The target is a bacterial acyl-CoA dehydrogenase/oxidase C-terminal domain-containing protein: MLLHGAVGVAAEMLGASRRCLDMAVEYAKVREQFGQPIGSFQAIRHKCAEMLLEVENSHAATYYAAWALDSGAEDGELAASVAKSYVNDASRKVCGEAIQVHGGIGFTWEFDLHLYFKRAKALEPLYGDAEHHRELIVRRVAR

The starting design is a 72-residue minibinder: DDETAEEIVDMLDPEEAKSYKKKAGKSVKIMKKYVKKMADDDDDDDDSDELKHLKKRIAYLERIVKRLLKKL

In silico complex, binder last:
Amino acid sequence: MLLHGAVGVAAEMLGASRRCLDMAVEYAKVREQFGQPIGSFQAIRHKCAEMLLEVENSHAATYYAAWALDSGAEDGELAASVAKSYVNDASRKVCGEAIQVHGGIGFTWEFDLHLYFKRAKALEPLYGDAEHHRELIVRRVAR
Amino acid sequence: DDETAEEIVDMLDPEEAKSYKKKAGKSVKIMKKYVKKMADDDDDDDDSDELKHLKKRIAYLERIVKRLLKKL
Repeated sequence: MLLHGAVGVAAEMLGASRRCLDMAVEYAKVREQFGQPIGSFQAIRHKCAEMLLEVENSHAATYYAAWALDSGAEDGELAASVAKSYVNDASRKVCGEAIQVHGGIGFTWEFDLHLYFKRAKALEPLYGDAEHHRELIVRRVAR
Repeated sequence: DDETAEEIVDMLDPEEAKSYKKKAGKSVKIMKKYVKKMADDDDDDDDSDELKHLKKRIAYLERIVKRLLKKL
């Protein structure tokens, strides 16, 4: 029951992360500085490329955990803790990096980024934070 | 959208592409491990919604890896 909640929250955080990634990539393709899209600069393209993998890894962990809990798989509780701990860290990184890609304008009312960041951050402690779930993972693996 | 980030990945120089391809390949391996567990444990003929979604994400990342290989 609590682990179903953790996976549900992880799915919501994954959604926020995907929105942040999409906004950052679109901005990087459209916004120009020094006569070229900002996505062409090394720091920005590295951020966007890394954010993409974080979102895809979050997707996989969350969807596997949802399946494992619903199907009664033996590793369902472990999978739920792995998903929640991973997505907590990944969503903070992705949403924070998306704001960095936008620079100071990412905090303005013209972009929804700060809302997604604040939502993901508010969800981090629900149904156990990342540290709580890492402790559960260690306990299960150490048996 | 899946195609949104592909243009950014196309901008990676060869050293960046080589490193990223390795990371993306590791992600694909992990995702395939999940898919194998789901398929082995599933008694139904039909894929679950989760399994369908993961297969799509694997295909997407494999497409990215192919694009990176062409740059190398």

The site is mostly helical. The binder's first helix lies near target V25, K29 and R45, its second runs from target Q42 past A49, L53 and A60 to W67, and its third returns along target Y63, E56 and L52. All structures and effects on binding described here come from computed models of the complex, and none is measured. Mutations always name binder residues, and each round is compared with the running best, initially the starting design.

What happens with Y20D/D41Q/Y60S? Binder Y20 rests on target A49 and L53 and hydrogen bonds to the A49 backbone, D41 touches target W67, and Y60 covers target L52 and E56. The combination is computed to be strongly unfavorable. No reliable placement of the binder emerges, plausibly because small polar groups cannot cover the surface that the aromatic rings did.

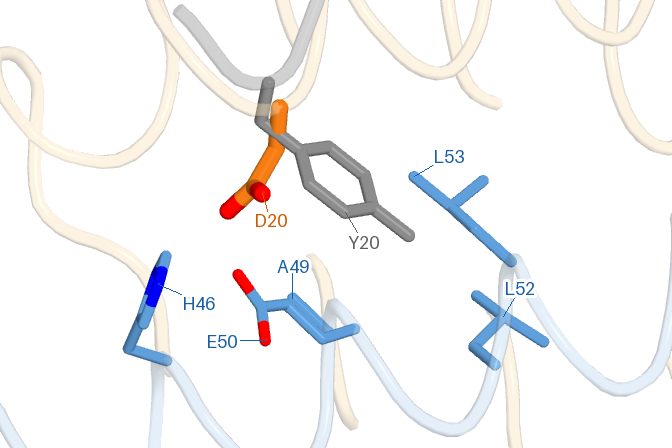
Y20D near target A49, L52 and L53, with the old side chain gray, the new one orange and target residues blue. Only one of the repeated predictions is pictured each time, with dashes for its possible hydrogen bonds; only those that persist from model to model count as bonds in the text.

How does Y20L/S27W/Y34F fare? Besides Y20, this alters S27, which hydrogen bonds to target N57, and Y34, which lies over target A60, A61 and Y64. It is computed to be unfavorable by a wide margin. W27 keeps the bond to target N57, but L20 loses target A49 and F34 loses target A61, so the tyrosines' reach may matter.

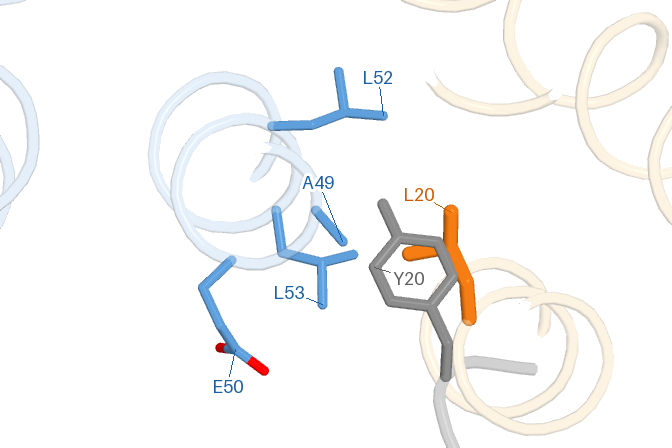
Y20L beside target A49, E50, L52 and L53.

What about Y20S/R57H? Binder Y20 spans target A49 and L53, while R57 forms a salt bridge with target E56, leans on H59 and sits near the like-charged R18. The pair is computed to be very unfavorable. S20 only grazes its neighbors, and H57 trades the salt bridge for a hydrogen bond. Escaping target R18 apparently does not repay these losses.

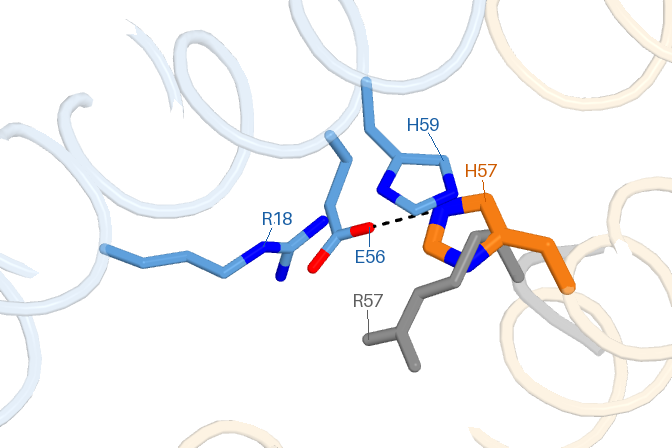
R57H among target R18, E56 and H59.

Where does D13N/Y34W/L61E lead? Binder D13 pairs with target R45, Y34 covers target A60, A61 and Y64, and L61 lies against target E56. The result is computed to be strongly unfavorable. W34 keeps the same partners, but N13 gives up the salt bridge and E61 puts a negative charge beside target E56, a likely repulsion. Binder Y20 also loses its hydrogen bond.

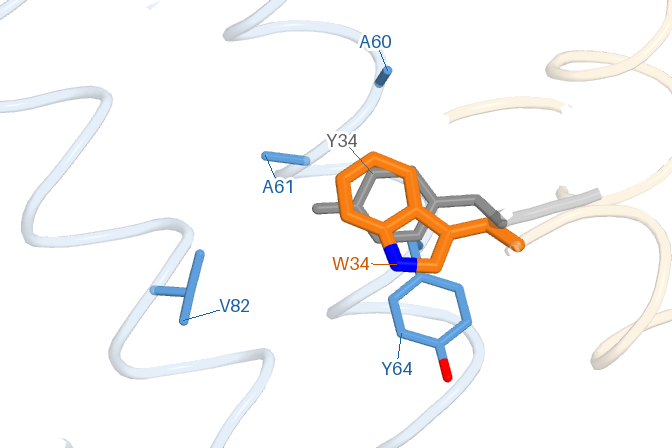
Y34W with target A60, A61, Y64 and V82.

What does L12W/L61G do? Loop residue L12 touches target R45, and L61, in the third helix, touches target E56. The change is computed to be heavily unfavorable, and the bound arrangement becomes uncertain. Tryptophan may be too bulky for the loop, while glycine removes a side chain and tends to destabilize helices.

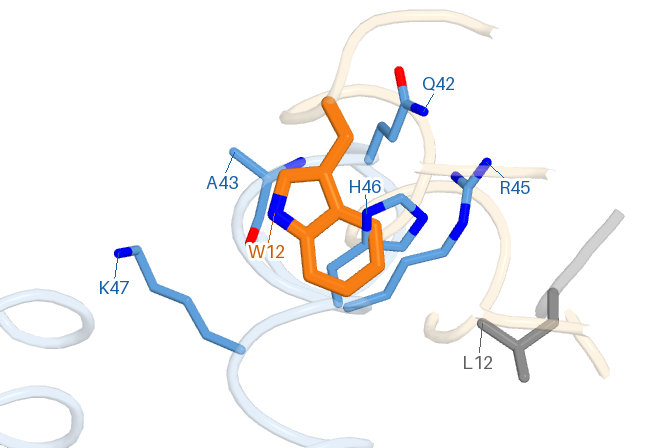
L12W laid onto the earlier design's pose, near target Q42, R45 and H46.

How does the design respond to D1S/L54I? Binder D1 has only slight contact with target D22, and L54 sits on target A60 and Y63. This pair is computed to be favorable and becomes the running best. I54 keeps those partners and adds target Y64, suggesting a better fit for its branched shape. S1 still only brushes target D22 but removes an acid near an acid, so either mutation could contribute.

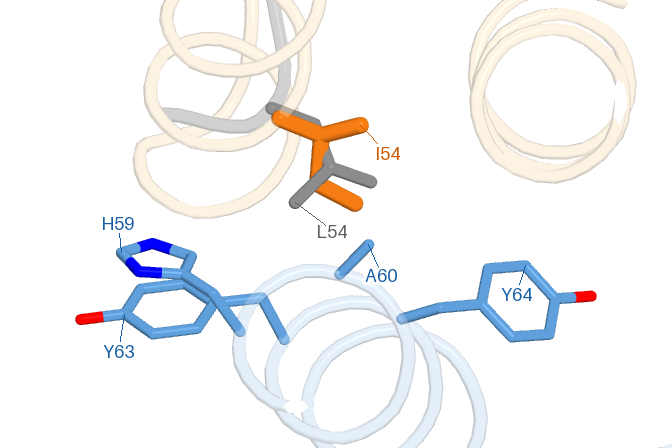
L54I beside target H59, A60, Y63 and Y64.

What follows from L12F/E16S/Y20F? Binder L12 touches target R45, E16 hydrogen bonds to target Q42 and pairs with R45, and Y20 bonds to the target A49 backbone. The set is computed to be unfavorable. F12 spreads onto target H46 and A49, F20 adds target L52, and S16 bonds to target Q42 and H46. Yet the backbone hydrogen bond is gone, as are the salt bridges from binder positions 13 and 16, which may outweigh the extra packing.

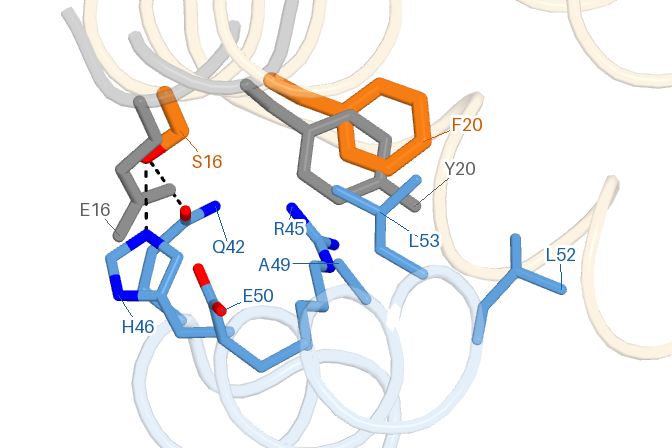
Y20F and E16S near target Q42, R45, H46, A49 and L53.

And D13S/A24S/Y34F? Binder D13 pairs with target R45, A24 skims target L53, and Y34 rests on target A60, A61 and Y64. Together these are computed to be very unfavorable. S24 stays marginal, S13 has no lasting contact, and F34 again misses target A61. The lost charge and the lost hydroxyl are both plausible causes.

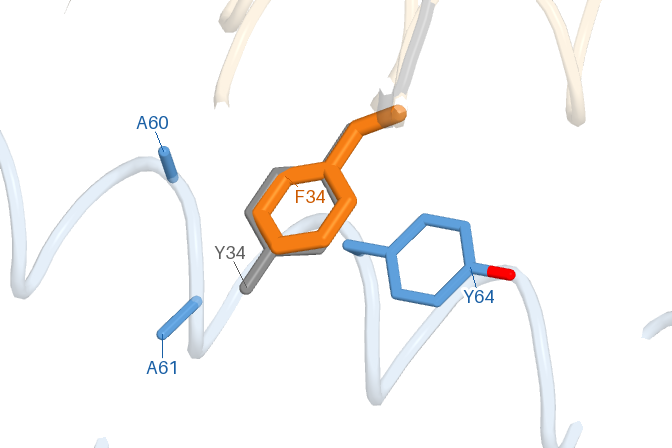
Y34F over target A60, A61 and Y64.

What comes of E16Y/K37R? Binder E16 engages target Q42 and R45, while K37 lies on target Y64 and pairs with D75. The outcome is computed to be about neutral, so the running best stays. R37 does what lysine did, and Y16 rests on target H46 and E50, hydrogen bonding to the latter. These contacts, with new bonds from the binder backbone to target Q42, may offset the loss of the salt bridges to target R45, including that of binder D13.

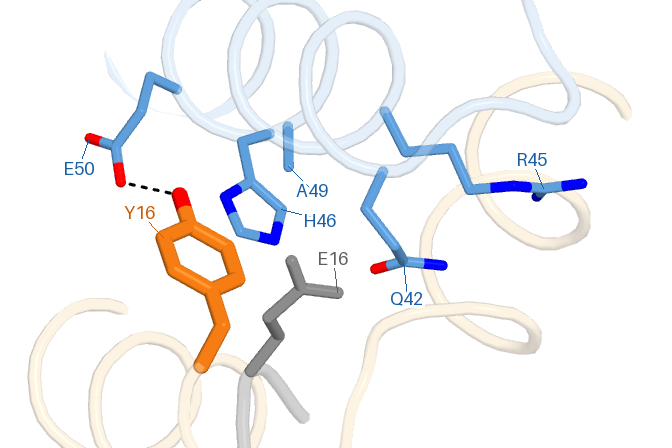
E16Y among target Q42, R45, H46 and E50.

How does Y20P/E50Y/I54M turn out? Binder Y20 covers target A49 and L53, binder E50 touches target Y63 and W67 near the like-charged D70, and I54 meets target A60, Y63 and Y64. It is computed to be strongly unfavorable, with no dependable model of the complex. Proline is a likely cause, since it removes the ring and disrupts helical hydrogen bonding, but the other mutations cannot be judged separately.

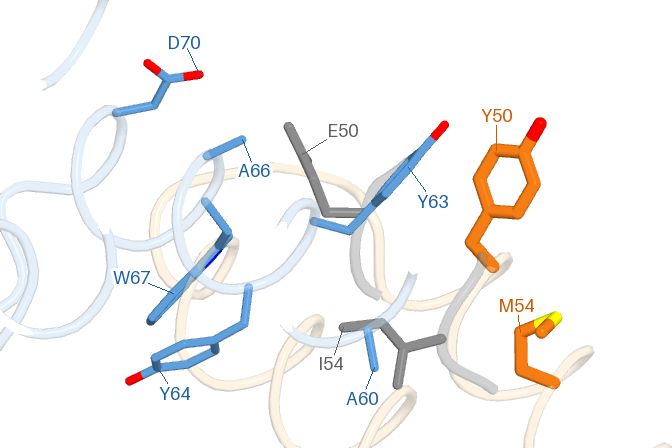
E50Y and I54M laid onto the earlier design's pose, near target Y63, Y64, W67 and D70.

What is the effect of T4A/M31F/H53S? Binder T4 touches target V25 and hydrogen bonds to K29, M31 lies on target E56 and A60, and H53 meets target Y63. The combination is computed to be favorable and is carried forward as the running best. A4 still touches target V25 and K29, F31 adds target N57, and S53 gains a hydrogen bond to target H59. Binder S1 now bonds to target E26 too. Broader coverage and new polar contacts probably help, though the credit cannot be divided.

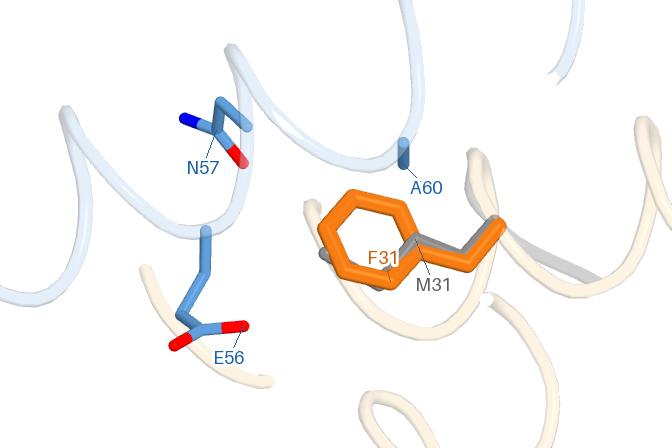
M31F against target E56, N57 and A60.

What happens under E7F/L12Q/A24Q? Binder E7 forms a salt bridge with target K29, L12 now touches target R45 and A49, and A24 is at the fringe of target L53. This set is computed to be heavily unfavorable, and the binder cannot be placed with confidence. Removing a charge pair while making a nonpolar contact polar may loosen this end of the interface.

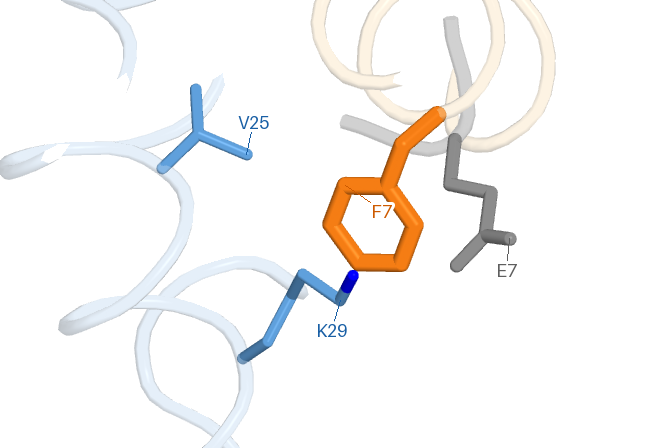
E7F near target V25 and K29.

Does E7D/G25K/D41V make a difference? Binder E7 pairs with target K29, G25 has no consistent partner, and D41 touches target W67. The effect is computed to be essentially neutral, and the mutations are not kept. D7 preserves the salt bridge, K25 stays clear of the target, and V41 still meets target W67. Each residue seems to fill its predecessor's role.

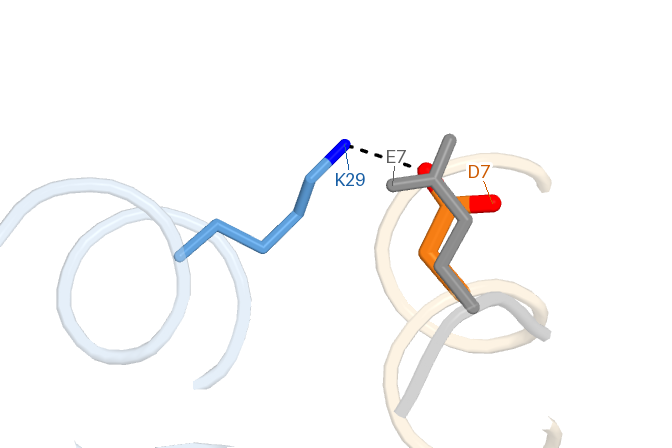
E7D beside target K29.

Where does I8T/K23M leave the design? Binder I8 nestles among target V25, R45 and C48, while K23 pairs with target E50 and rests on L53. The pair is computed to be unfavorable. T8 no longer reaches target V25, and M23 loses the salt bridge and most contact with target L53. Either reduced nonpolar bulk or the missing charge could be responsible.

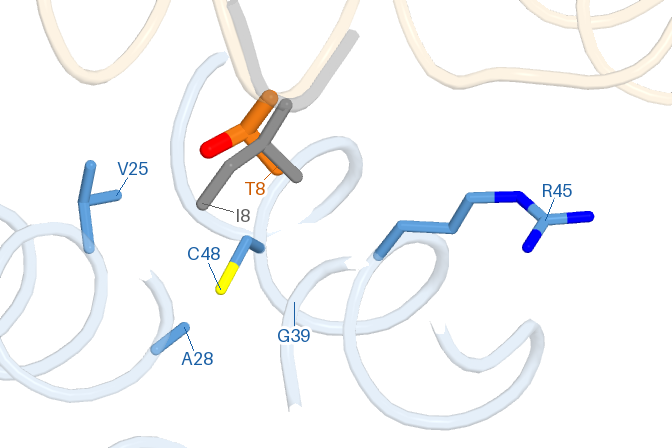
I8T among target V25, A28, G39, R45 and C48.

What about E7D/D41V, with binder G25 left alone? The original acids contact target K29 and W67, respectively. This too is computed to be neutral and is not adopted. D7 keeps the salt bridge and V41 keeps the tryptophan contact. The similar result with and without G25K suggests that lysine there matters little.

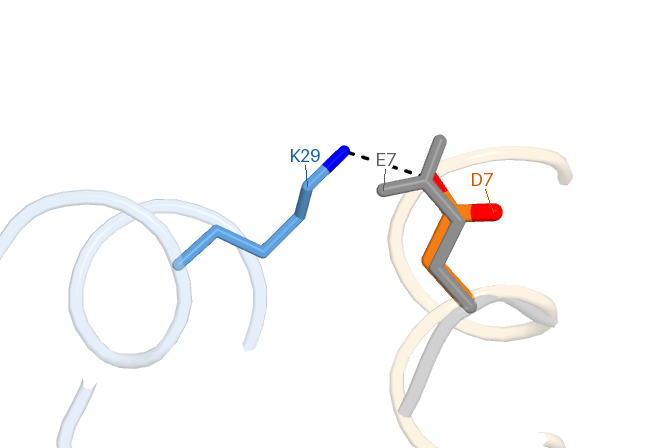
E7D with target K29.

How does I8S/D13E/E16N perform? Binder I8 contacts target V25, R45 and C48, D13 and E16 both pair with target R45, and E16 also bonds to target Q42. The change is computed to be unfavorable to a large degree, and no trustworthy docking results. Serine probably leaves isoleucine's space unfilled, as threonine partly did, while the charges around target R45 are disturbed as well.

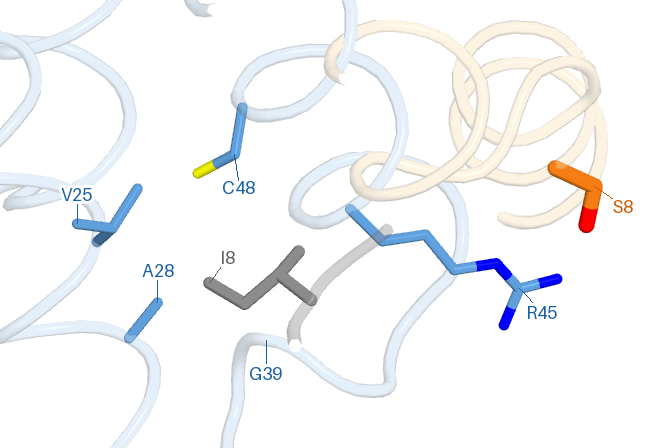
I8S laid onto the earlier design's pose, near target V25, R45 and C48.

What does A4L/K23Y/F31N bring? Binder A4 touches target V25 and K29, K23 engages target E50 and L53, and F31 covers target E56, N57 and A60. It is computed to be strongly unfavorable. L4 retains only target V25, Y23 forfeits the salt bridge, and N31 hardly reaches the target. Binder S1 also loses its bond to target E26, hinting that leucine displaces the start of the chain.

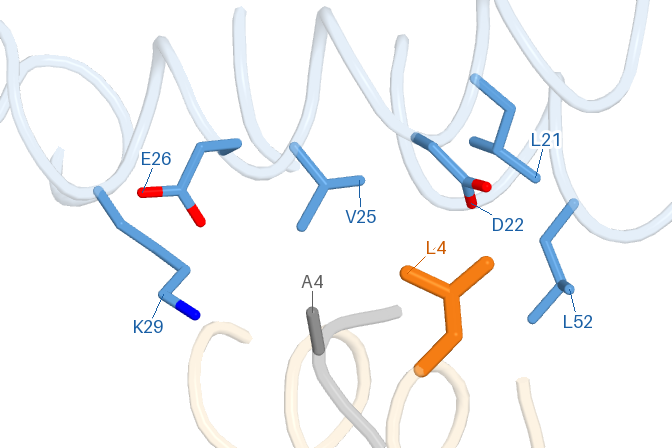
A4L near target D22, V25, E26 and K29.

The best design overall carries D1S/T4A/M31F/H53S/L54I. It is computed to be much more favorable than the start, with a confidently modelled interface: SDEAAEEIVDMLDPEEAKSYKKKAGKSVKIFKKYVKKMADDDDDDDDSDELKSIKKRIAYLERIVKRLLKKL

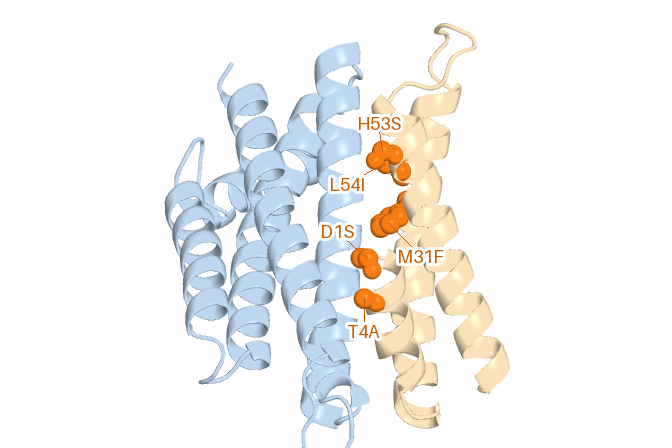
The whole final complex, with the target pale blue, the binder pale orange and side chains that differ from the start as orange spheres.

For this target, the predictions favor nonpolar and aromatic coverage along the helices, although mutations always come in groups, so individual preferences remain inferences. The preferred binder has I8 against target V25 and C48, L12 by target R45 and A49, F31 over target E56 to A60, and I54 against target A60, Y63 and Y64. Tyrosine is favored at binder position 20, where it bonds to the target A49 backbone, and at 34, where it spans target A60, A61 and Y64. Small residues suit binder positions 1, 4 and 53.

The models also favor complementary charges: an acid at binder position 7 for target K29, D13 near target R45, K23 for target E50, R57 for target E56, and lysine or arginine at 37 for target D75. Binder positions 16, 25 and 41 allow some variation. The predictions argue against shrinking the nonpolar contacts or making them polar, dropping salt bridges without compensation, placing an acid at binder position 61 beside target E56, and putting proline or glycine at helical contact positions.